# Fitting a nanobody to a Bradyrhizobium IclR-ED domain

The surface this nanobody covers is a helix and a neighbouring strand, with adjoining loops, on an IclR-ED domain-containing protein from an unclassified Bradyrhizobium. Every structure and outcome here is a computer prediction, and none comes from the bench.

Target sequence: MKWIQHVAEGLEMPVNAAASGKAIMAYQSKELISEALSQDLPKPTNLSQTSRRWIEKEFATVREQGYATCVGEIYEGSAAIACPIMLPEGSVLYSVAISGPQERVMDKKMPQRLQILRDTAAALGKALSLGASIRSRH

Starting nanobody: QVQLVESGGGLVQPGGSLRLSCAASRSISDMLLLGWYRQAPGKERESVASHVSGLPIEYADSVKGRFTISRDNAKNTVYLQMNSLKPEDTAVYYCTTILSSSLQMSWGQGTQVTVSS

Structure prediction before any mutation:
């Protein structure tokens, strides 16, 4: 996965299961999605999806709603919500996420957390277009 | 995981001042974003102040000129100086961060600010 290695130094996200991976991959070209889904897809739990058709439907949902979720697909009892960081030209190379125990992430306050996450993703998209670095420590 | 603890809230009269503090469990020099949000009863939450590394600080229009975000890297603390407080500033104030290495967002538990005569 060439673009995943460019996106995050030392970080690899399962595009079929991790909310961050779904949030990025859903916005790639059909060719890149097809290439990614033709690889051996990890199945960390019984809830992880490895069906190409189901994953493509999930990516369509991500594009429609503007965020991705992972409920138990990486670790049982955990969840995450991720929003794509969209650059002005429409490309997505990063995502911002909230993760933790499922009952904390997916509780009745989830819509409010999601709105904060959306606003933050927009601010980071602006920052990246102006030369900010996500990967740099120095 | 970053732990954030807000403090400094309280009851203050209109026109008064408060300084909120947010103590972080990790170096705040590792944060891509430092910010403050607030949520008033019956209202949606709003961003009050945010600082993305490398960009100018942004403030909500309703607080510009009255509120100032700042930081002390040595103390791993983010501040919100709130001056000329108004009743509409009454809310729970939350400190937020995004760790640059993981892009994981964290919030504190919040601190209550009440502006009332």
């Amino acid at each position: 996965m060439k673009w995943i290695q460019h996106v995050a130094e030392g970080l690899e996200m399962p595009v079929n299961a991790a909310a961050s991976g779904k949030a990025i991959m859903a916005y790639q070209s059909k060719e890149l999605i097809s290439e990614a889904l033709s690889q051996d897809l990890p199945k960390p739990t019984n809830l992880s999806q490895t069906s190409r058709r189901w994953i493509e439907k999930e990516f369509a949902t991500v594009r429609e709603q503007g965020y991705a979720t992972c409920v138990g697909e990486i670790y049982e009892g955990s969840a995450a919500i991720a929003c794509p960081i969209m650059l002005p030209e429409g490309s997505v190379l990063y995502s911002v996420a909230i993760s933790g125990p499922q009952e904390r992430v997916m509780d009745k306050k989830m819509p409010q957390r999601l709105q904060i996450l959306r606003d933050t993703a927009a601010a980071l998209g602006k920052a990246l277009s102006l030369g900010a670095s996500i990967r740099s420590r120095h | 995981q970053v732990q954030l603890v807000e403090s400094g809230g309280g009851l203050v009269q209109p026109g008064g001042s408060l300084r909120l503090s947010c103590a972080a469990s990790r170096s705040i020099s590792d944060m891509l974003l430092l910010g403050w949000y607030r949520q008033a009863p019956g209202k949606e939450r709003e961003s009050v102040a945010s600082h993305v590394s490398g960009l100018p600080i942004e403030y909500a229009d309703s607080v510009k000129g009255r509120f100032t975000i700042s930081r002390d890297n040595a103390k791993n603390t983010v501040y919100l100086q709130m001056n000329s407080l108004k009743p509409e500033d009454t809310a729970v104030y939350y400190c937020t961060t995004i760790l640059s290495s993981s892009l994981q967002m964290s919030w504190g538990q919040g601190t209550q600010v009440t502006v009332s005569s």

Residues are numbered sequentially along each chain, without an antibody numbering scheme. At the start, the binder's CDR3 runs along the target strand around A97, while its framework, CDR1 and CDR2 meet the helix from Q112 to L130. Each variant is compared with the working design, the best one so far.

## S101→W

Is the S101→W variant going to bind the target worse?

No, it is predicted to bind about equally. Neither serine nor tryptophan keeps a steady target contact from this CDR3 position. The pose shifts and binder E58 loses its salt bridge to target K126, with no evident net cost. Serine stays.

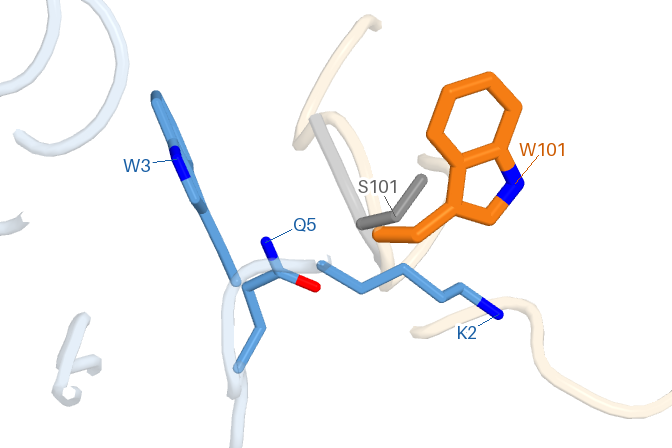
S101→W near target K2, W3 and Q5, with the old binder laid onto the new pose and, as in all close-ups, the old side chain gray, the new one orange and target residues blue. Here and below, any dashes link polar atoms that lie close in one sampled model; the text counts only contacts that most of the models share.

## L103→F

Is L103→F positive, negative or null for affinity?

Null, by the prediction. Leucine in CDR3 rests against target Y94, S95 and I134, and its backbone hydrogen-bonds to that of target A97. Phenylalanine keeps most of this but exchanges I134 for I85, apparently an even trade between hydrophobic partners. Leucine stays.

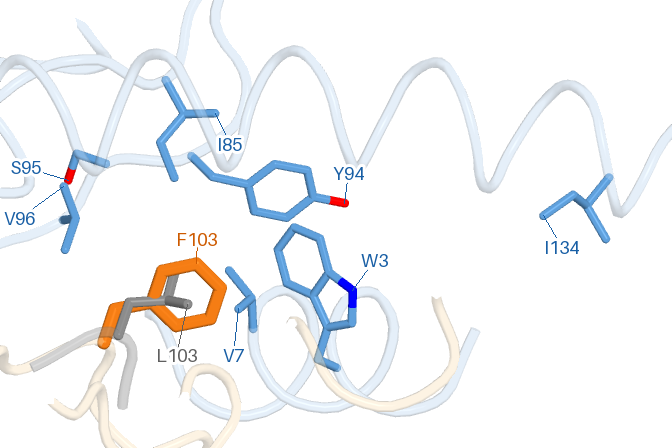
L103→F among target I85, Y94, S95 and I134.

## S100→R

If you tried S100→R, what would you anticipate for binding?

A predicted improvement. The CDR3 serine only grazes target I134, whereas arginine hydrogen-bonds to the backbone of target S133 and lies against R135. Its length and hydrogen-bond donors probably suit this loop, enough to outweigh losing the salt bridge from binder E58 to target K126. S100→R joins the working design.

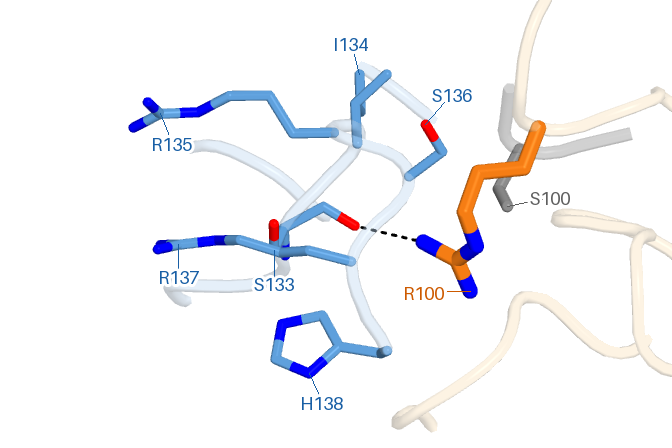
S100→R beside the target stretch from S133 to H138.

## M105→I

Suppose M105→I is introduced. What happens to binding?

Predicted binding drops sharply. This CDR3 methionine pairs its backbone with target A97 and nestles among target I98, I116 and L117, where strand meets helix. With isoleucine, no reliable complex emerges. Hydrophobicity alone seems insufficient, and the site may need methionine's flexible reach. The mutation is dropped.

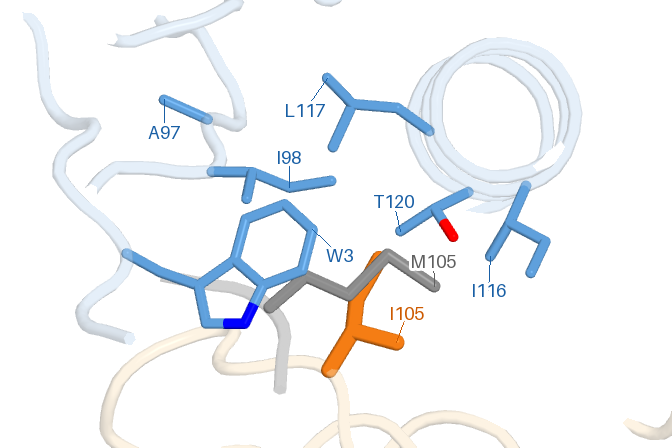
M105→I near target A97, I98, I116 and L117.

## L103→I

How would you summarise the effect of L103→I on binding?

Binding is predicted to be greatly reduced. Leucine's contacts with target Y94, S95, A97 and I134 give way to an uncertain placement of the binder. Since phenylalanine is tolerated, shape is a likelier cause than size: isoleucine branches right beside the backbone, which here pairs with the target strand. Leucine is retained.

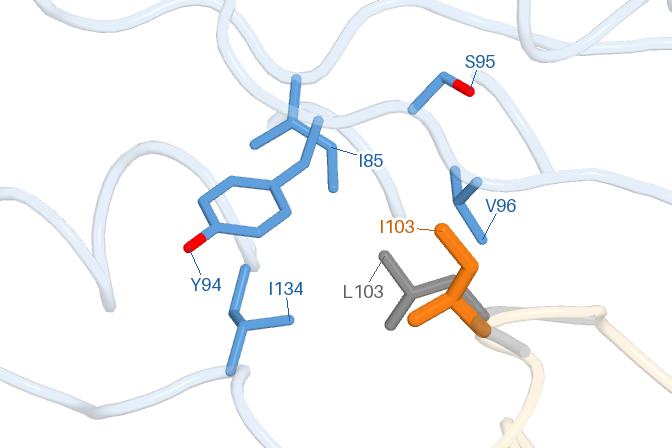
L103→I laid onto the earlier pose, near target Y94, S95 and I134.

## L32→F

What happens to affinity when L32→F is introduced?

Predicted affinity falls steeply. This CDR1 leucine touches both L124 on the target helix and I134 in the loop beyond. The phenylalanine variant has no dependable pose, perhaps because a rigid ring is too bulky for that space. It is set aside.

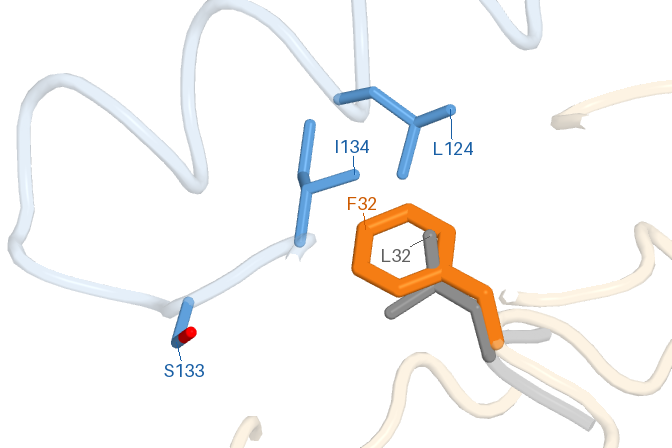
L32→F laid onto the earlier pose, near target L124, S133 and I134.

## L32→Y

Is the L32→Y variant going to bind worse?

Yes, far worse in the prediction. Tyrosine brings a ring and a hydroxyl to the spot where leucine meets target L124 and I134, and the binder again finds no convincing position. Crowding would account for both aromatic results. Leucine stays.

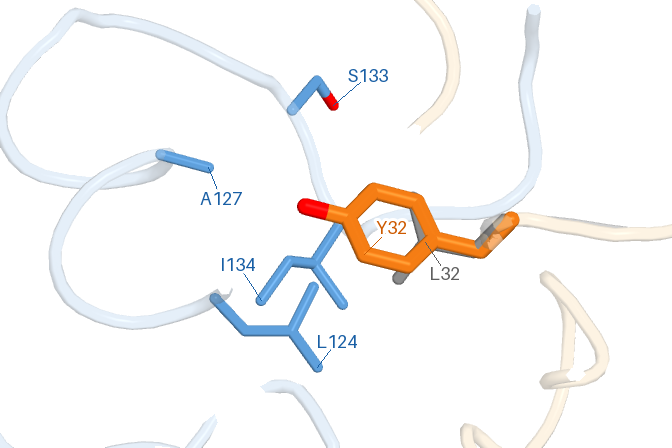
L32→Y laid onto the earlier pose, near target L124, A127 and I134.

## R100→T

Would you rate R100→T positive, negative or null for affinity?

Negative, as modelled. Arginine's hold on target S133 and R135 is replaced by a faint brush with R137. The pose moves, and binder M105 loses contact with target I98. Threonine can hydrogen-bond but, like the original serine, is probably too short to engage this loop. Arginine is kept.

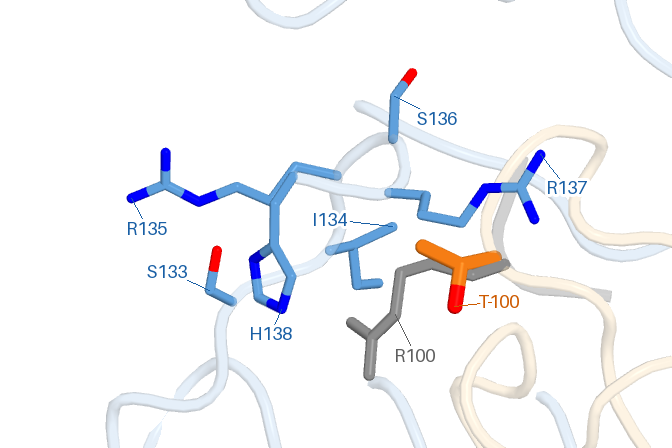
R100→T beside target S133, R135 and R137.

## R100→L

What would you anticipate for binding if you tried R100→L?

A predicted decline. Leucine leaves target S133 and R135 to lean on target W3 and H6, and binder M105 again loses target I98. Binder R45 is no longer close to the like-charged target R113, but that does not rescue the variant. Hydrophobic contact seems a poor substitute for arginine's hydrogen bond, so arginine remains.

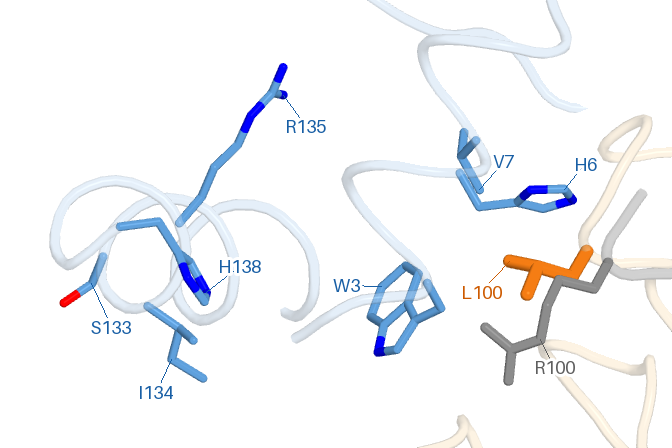
R100→L with target W3, H6, S133 and R135.

## S101→Y

Say S101→Y goes in. What happens to binding?

It is predicted to decrease greatly. Serine has no stable target partner, yet tyrosine leaves the complex without a trustworthy pose. The contacts do not explain this, and bulk alone cannot, since tryptophan is tolerated, albeit in the design without R100. Serine stays.

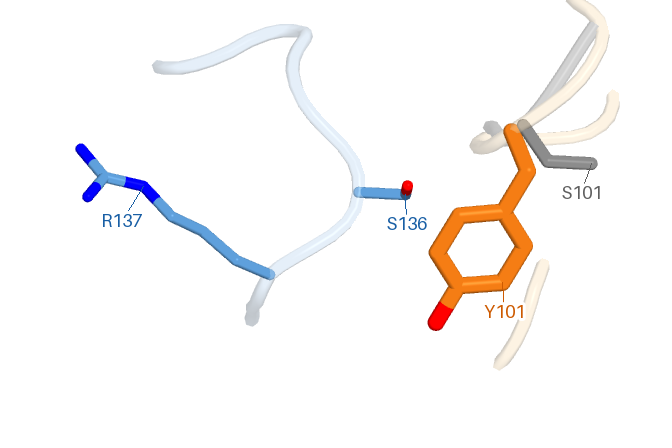
S101→Y laid onto the earlier pose, near target S136 and R137.

## L32→R

In brief, what does L32→R do to binding?

It greatly reduces predicted binding. Arginine puts a long, charged side chain where leucine meets the nonpolar target L124 and I134, and no reliable pose results. Together with the aromatic variants, this suggests a snug hydrophobic site with little spare room. Leucine is retained.

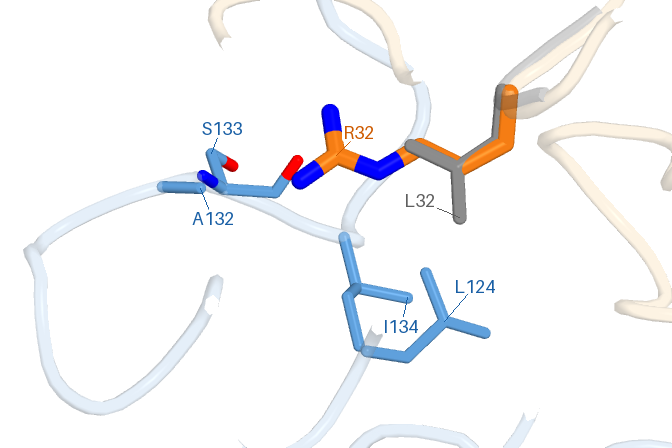
L32→R laid onto the earlier pose, near target L124, A132 and I134.

## L33→H

What happens to affinity with L33→H in the binder?

Predicted affinity rises. Leucine at this CDR1 position hardly reaches target T120, while histidine sits against it, its flat, polar ring plausibly a better match for threonine.

The binder's CDR2 also settles onto the target: V52 gains A127, L55 gains A132, and E58 recovers its salt bridge to K126. Binder R45 no longer sits close to target R113. The benefit may therefore come from better seating along the whole helix. L33→H is carried forward alongside S100→R.

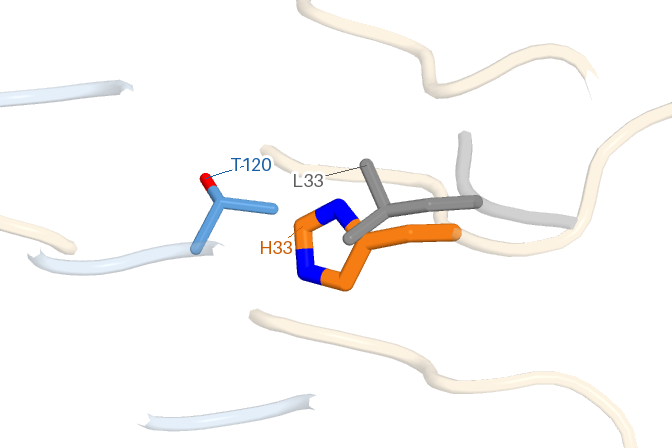
L33→H next to target T120.

## S102→P

Is the S102→P variant going to bind worse?

Yes, it is predicted to be much worse. This CDR3 serine makes no lasting target contact, but with proline the binder's placement becomes uncertain. Proline restricts the backbone and may distort the turn leading into binder L103 and the strand pairing. Serine stays.

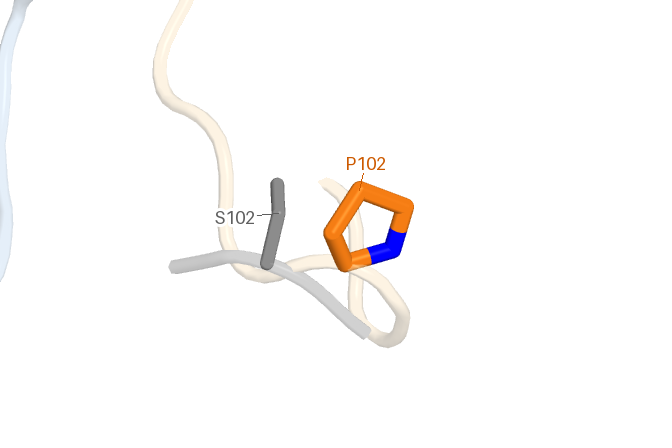
S102→P laid onto the earlier pose, with no target residue close enough to draw.

## I98→S

Does I98→S rate as positive, negative or null for affinity?

Strongly negative, in the prediction. The binder's isoleucine, in CDR3, presses on target V96 and T120, and serine scarcely touches either. Binder V52 picks up target A123, but this seems little compensation for losing nonpolar bulk between strand and helix. The mutation is dropped.

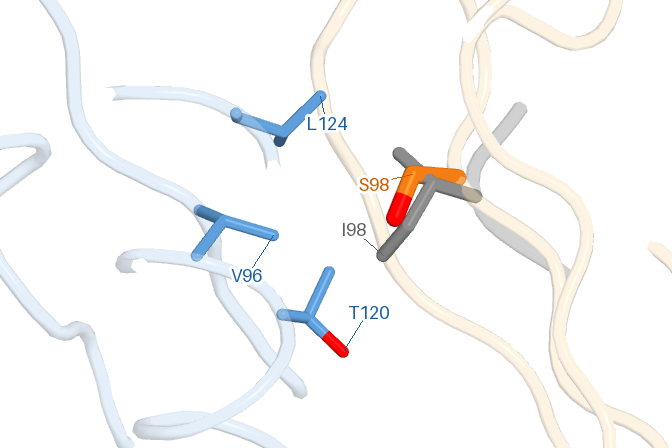
I98→S near target V96, T120 and L124.

## L55→W

If you tried L55→W, how would you expect binding to respond?

With a large predicted decline. This CDR2 leucine covers target A127 and A132, where the helix ends, and the tryptophan variant yields no credible pose. Those alanines may offer a surface too shallow to accommodate a large double ring. Leucine remains.

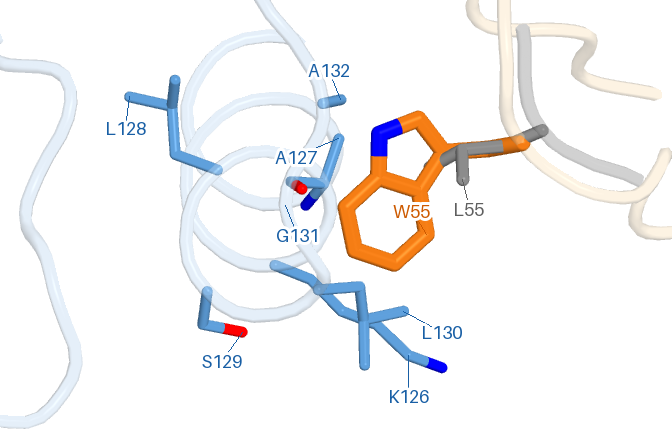
L55→W laid onto the earlier pose, near target A127, L130 and A132.

## T96→M

Suppose T96→M is introduced. Where does binding go?

Sharply down, according to the prediction. Threonine, at the base of CDR3, only skims target I116, and methionine makes no steady contact. Elsewhere, binder H33 comes off target T120, binder Y37 loses its hydrogen bond to that same residue, and binder V52 leaves target A127. The longer side chain may disturb how its neighbours meet the helix. Threonine is kept.

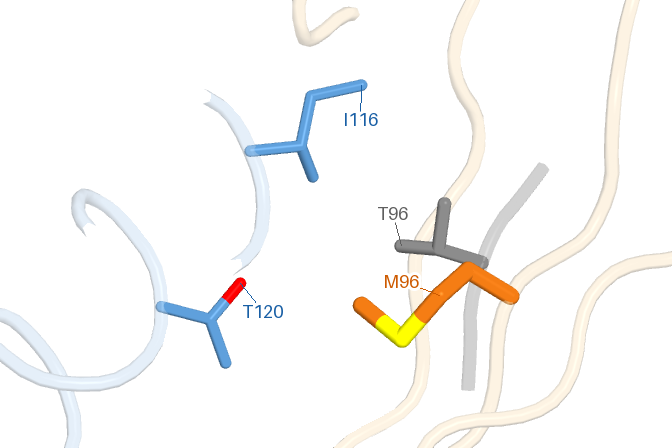
T96→M near target I116 and T120.

## I98→V

How would you sum up the consequence of I98→V for binding?

Binding is predicted to be enhanced. Valine keeps isoleucine's contact with target V96 but gives up T120, and binder L103 loses its contact with target V96. These losses do not explain the gain. Given the serine result, the position may need a branched hydrophobic side chain, with the smaller one fitting more easily. I98→V enters the working design.

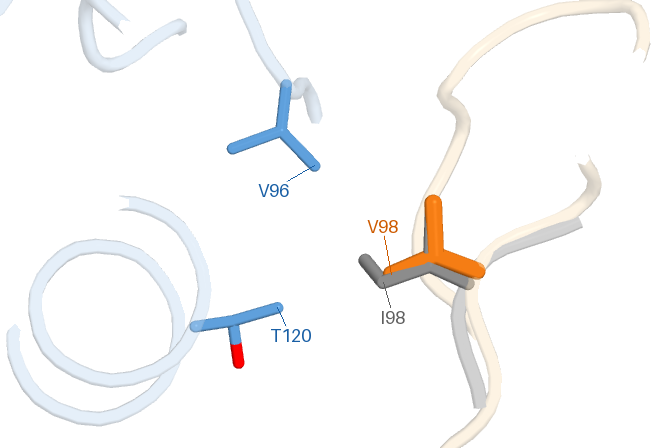
I98→V near target V96 and T120.

## M105→E

What happens to affinity when M105→E is introduced?

Predicted affinity falls a long way. Methionine now touches target T120 as well as I98, I116 and L117, and glutamate gives no dependable complex. Burying a charge there is probably costly. With the isoleucine result, this suggests that both shape and nonpolar character matter. Methionine stays.

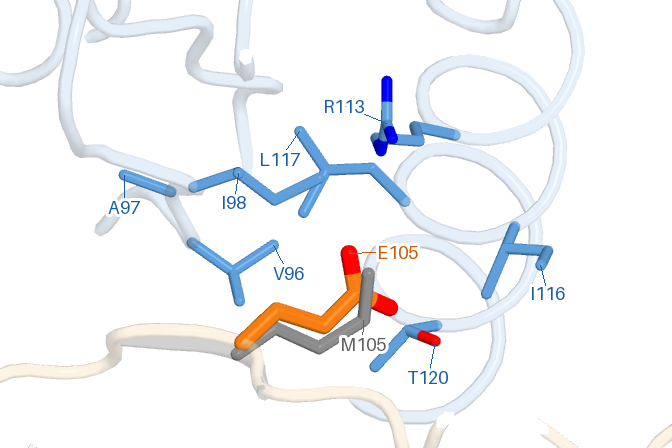
M105→E laid onto the earlier pose, among target I98, I116, L117 and T120.

## L33→H + I98→V + S100→R

The best design overall carries these three mutations. It is predicted to bind far better than the starting nanobody, and its interface is modelled with confidence.

Final nanobody: QVQLVESGGGLVQPGGSLRLSCAASRSISDMLHLGWYRQAPGKERESVASHVSGLPIEYADSVKGRFTISRDNAKNTVYLQMNSLKPEDTAVYYCTTVLRSSLQMSWGQGTQVTVSS

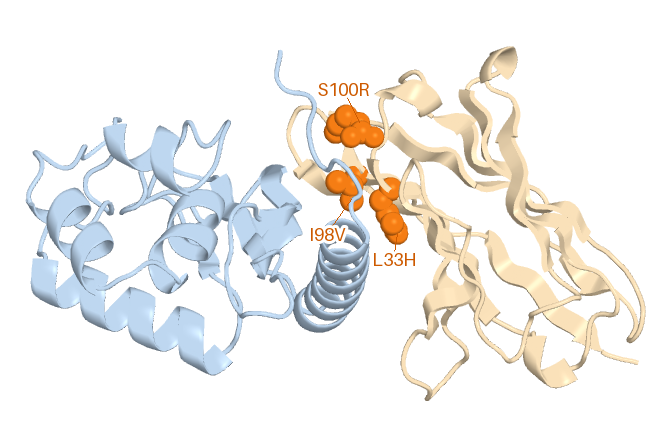
The final complex, with the target pale blue, the binder pale orange and the side chains that differ from the start as orange spheres.

## What this target wants from a binder

The predictions favor a CDR3 that pairs with the target strand, with binder L103 and M105 bonding to the backbone of A97 and binder Q104 bonding to S99. Binder position 105 does best with flexible, nonpolar methionine against target I98, I116, L117 and T120. Position 103 accepts leucine or phenylalanine, and position 98 prefers valine against target V96.

Along the target helix, they favor a compact leucine at binder position 32 against L124, histidine at 33 against T120, and leucine at 55 over A127. At binder position 100, arginine is preferred, reaching the backbone of target S133 and I134.

Other modelled supports are never varied. Binder Y37 and W107 cover target I116, binder V52 lies on the helix around A127, and binder R45 and E58 form salt bridges with target D119 and K126, respectively.

The predictions argue against rings or arginine at binder position 32, tryptophan at 55, serine at 98, threonine or leucine at 100, isoleucine at 103 or 105, and glutamate at 105. They also warn against treating residues with little target contact as free to change, since T96→M, S101→Y and S102→P each bring a large predicted loss.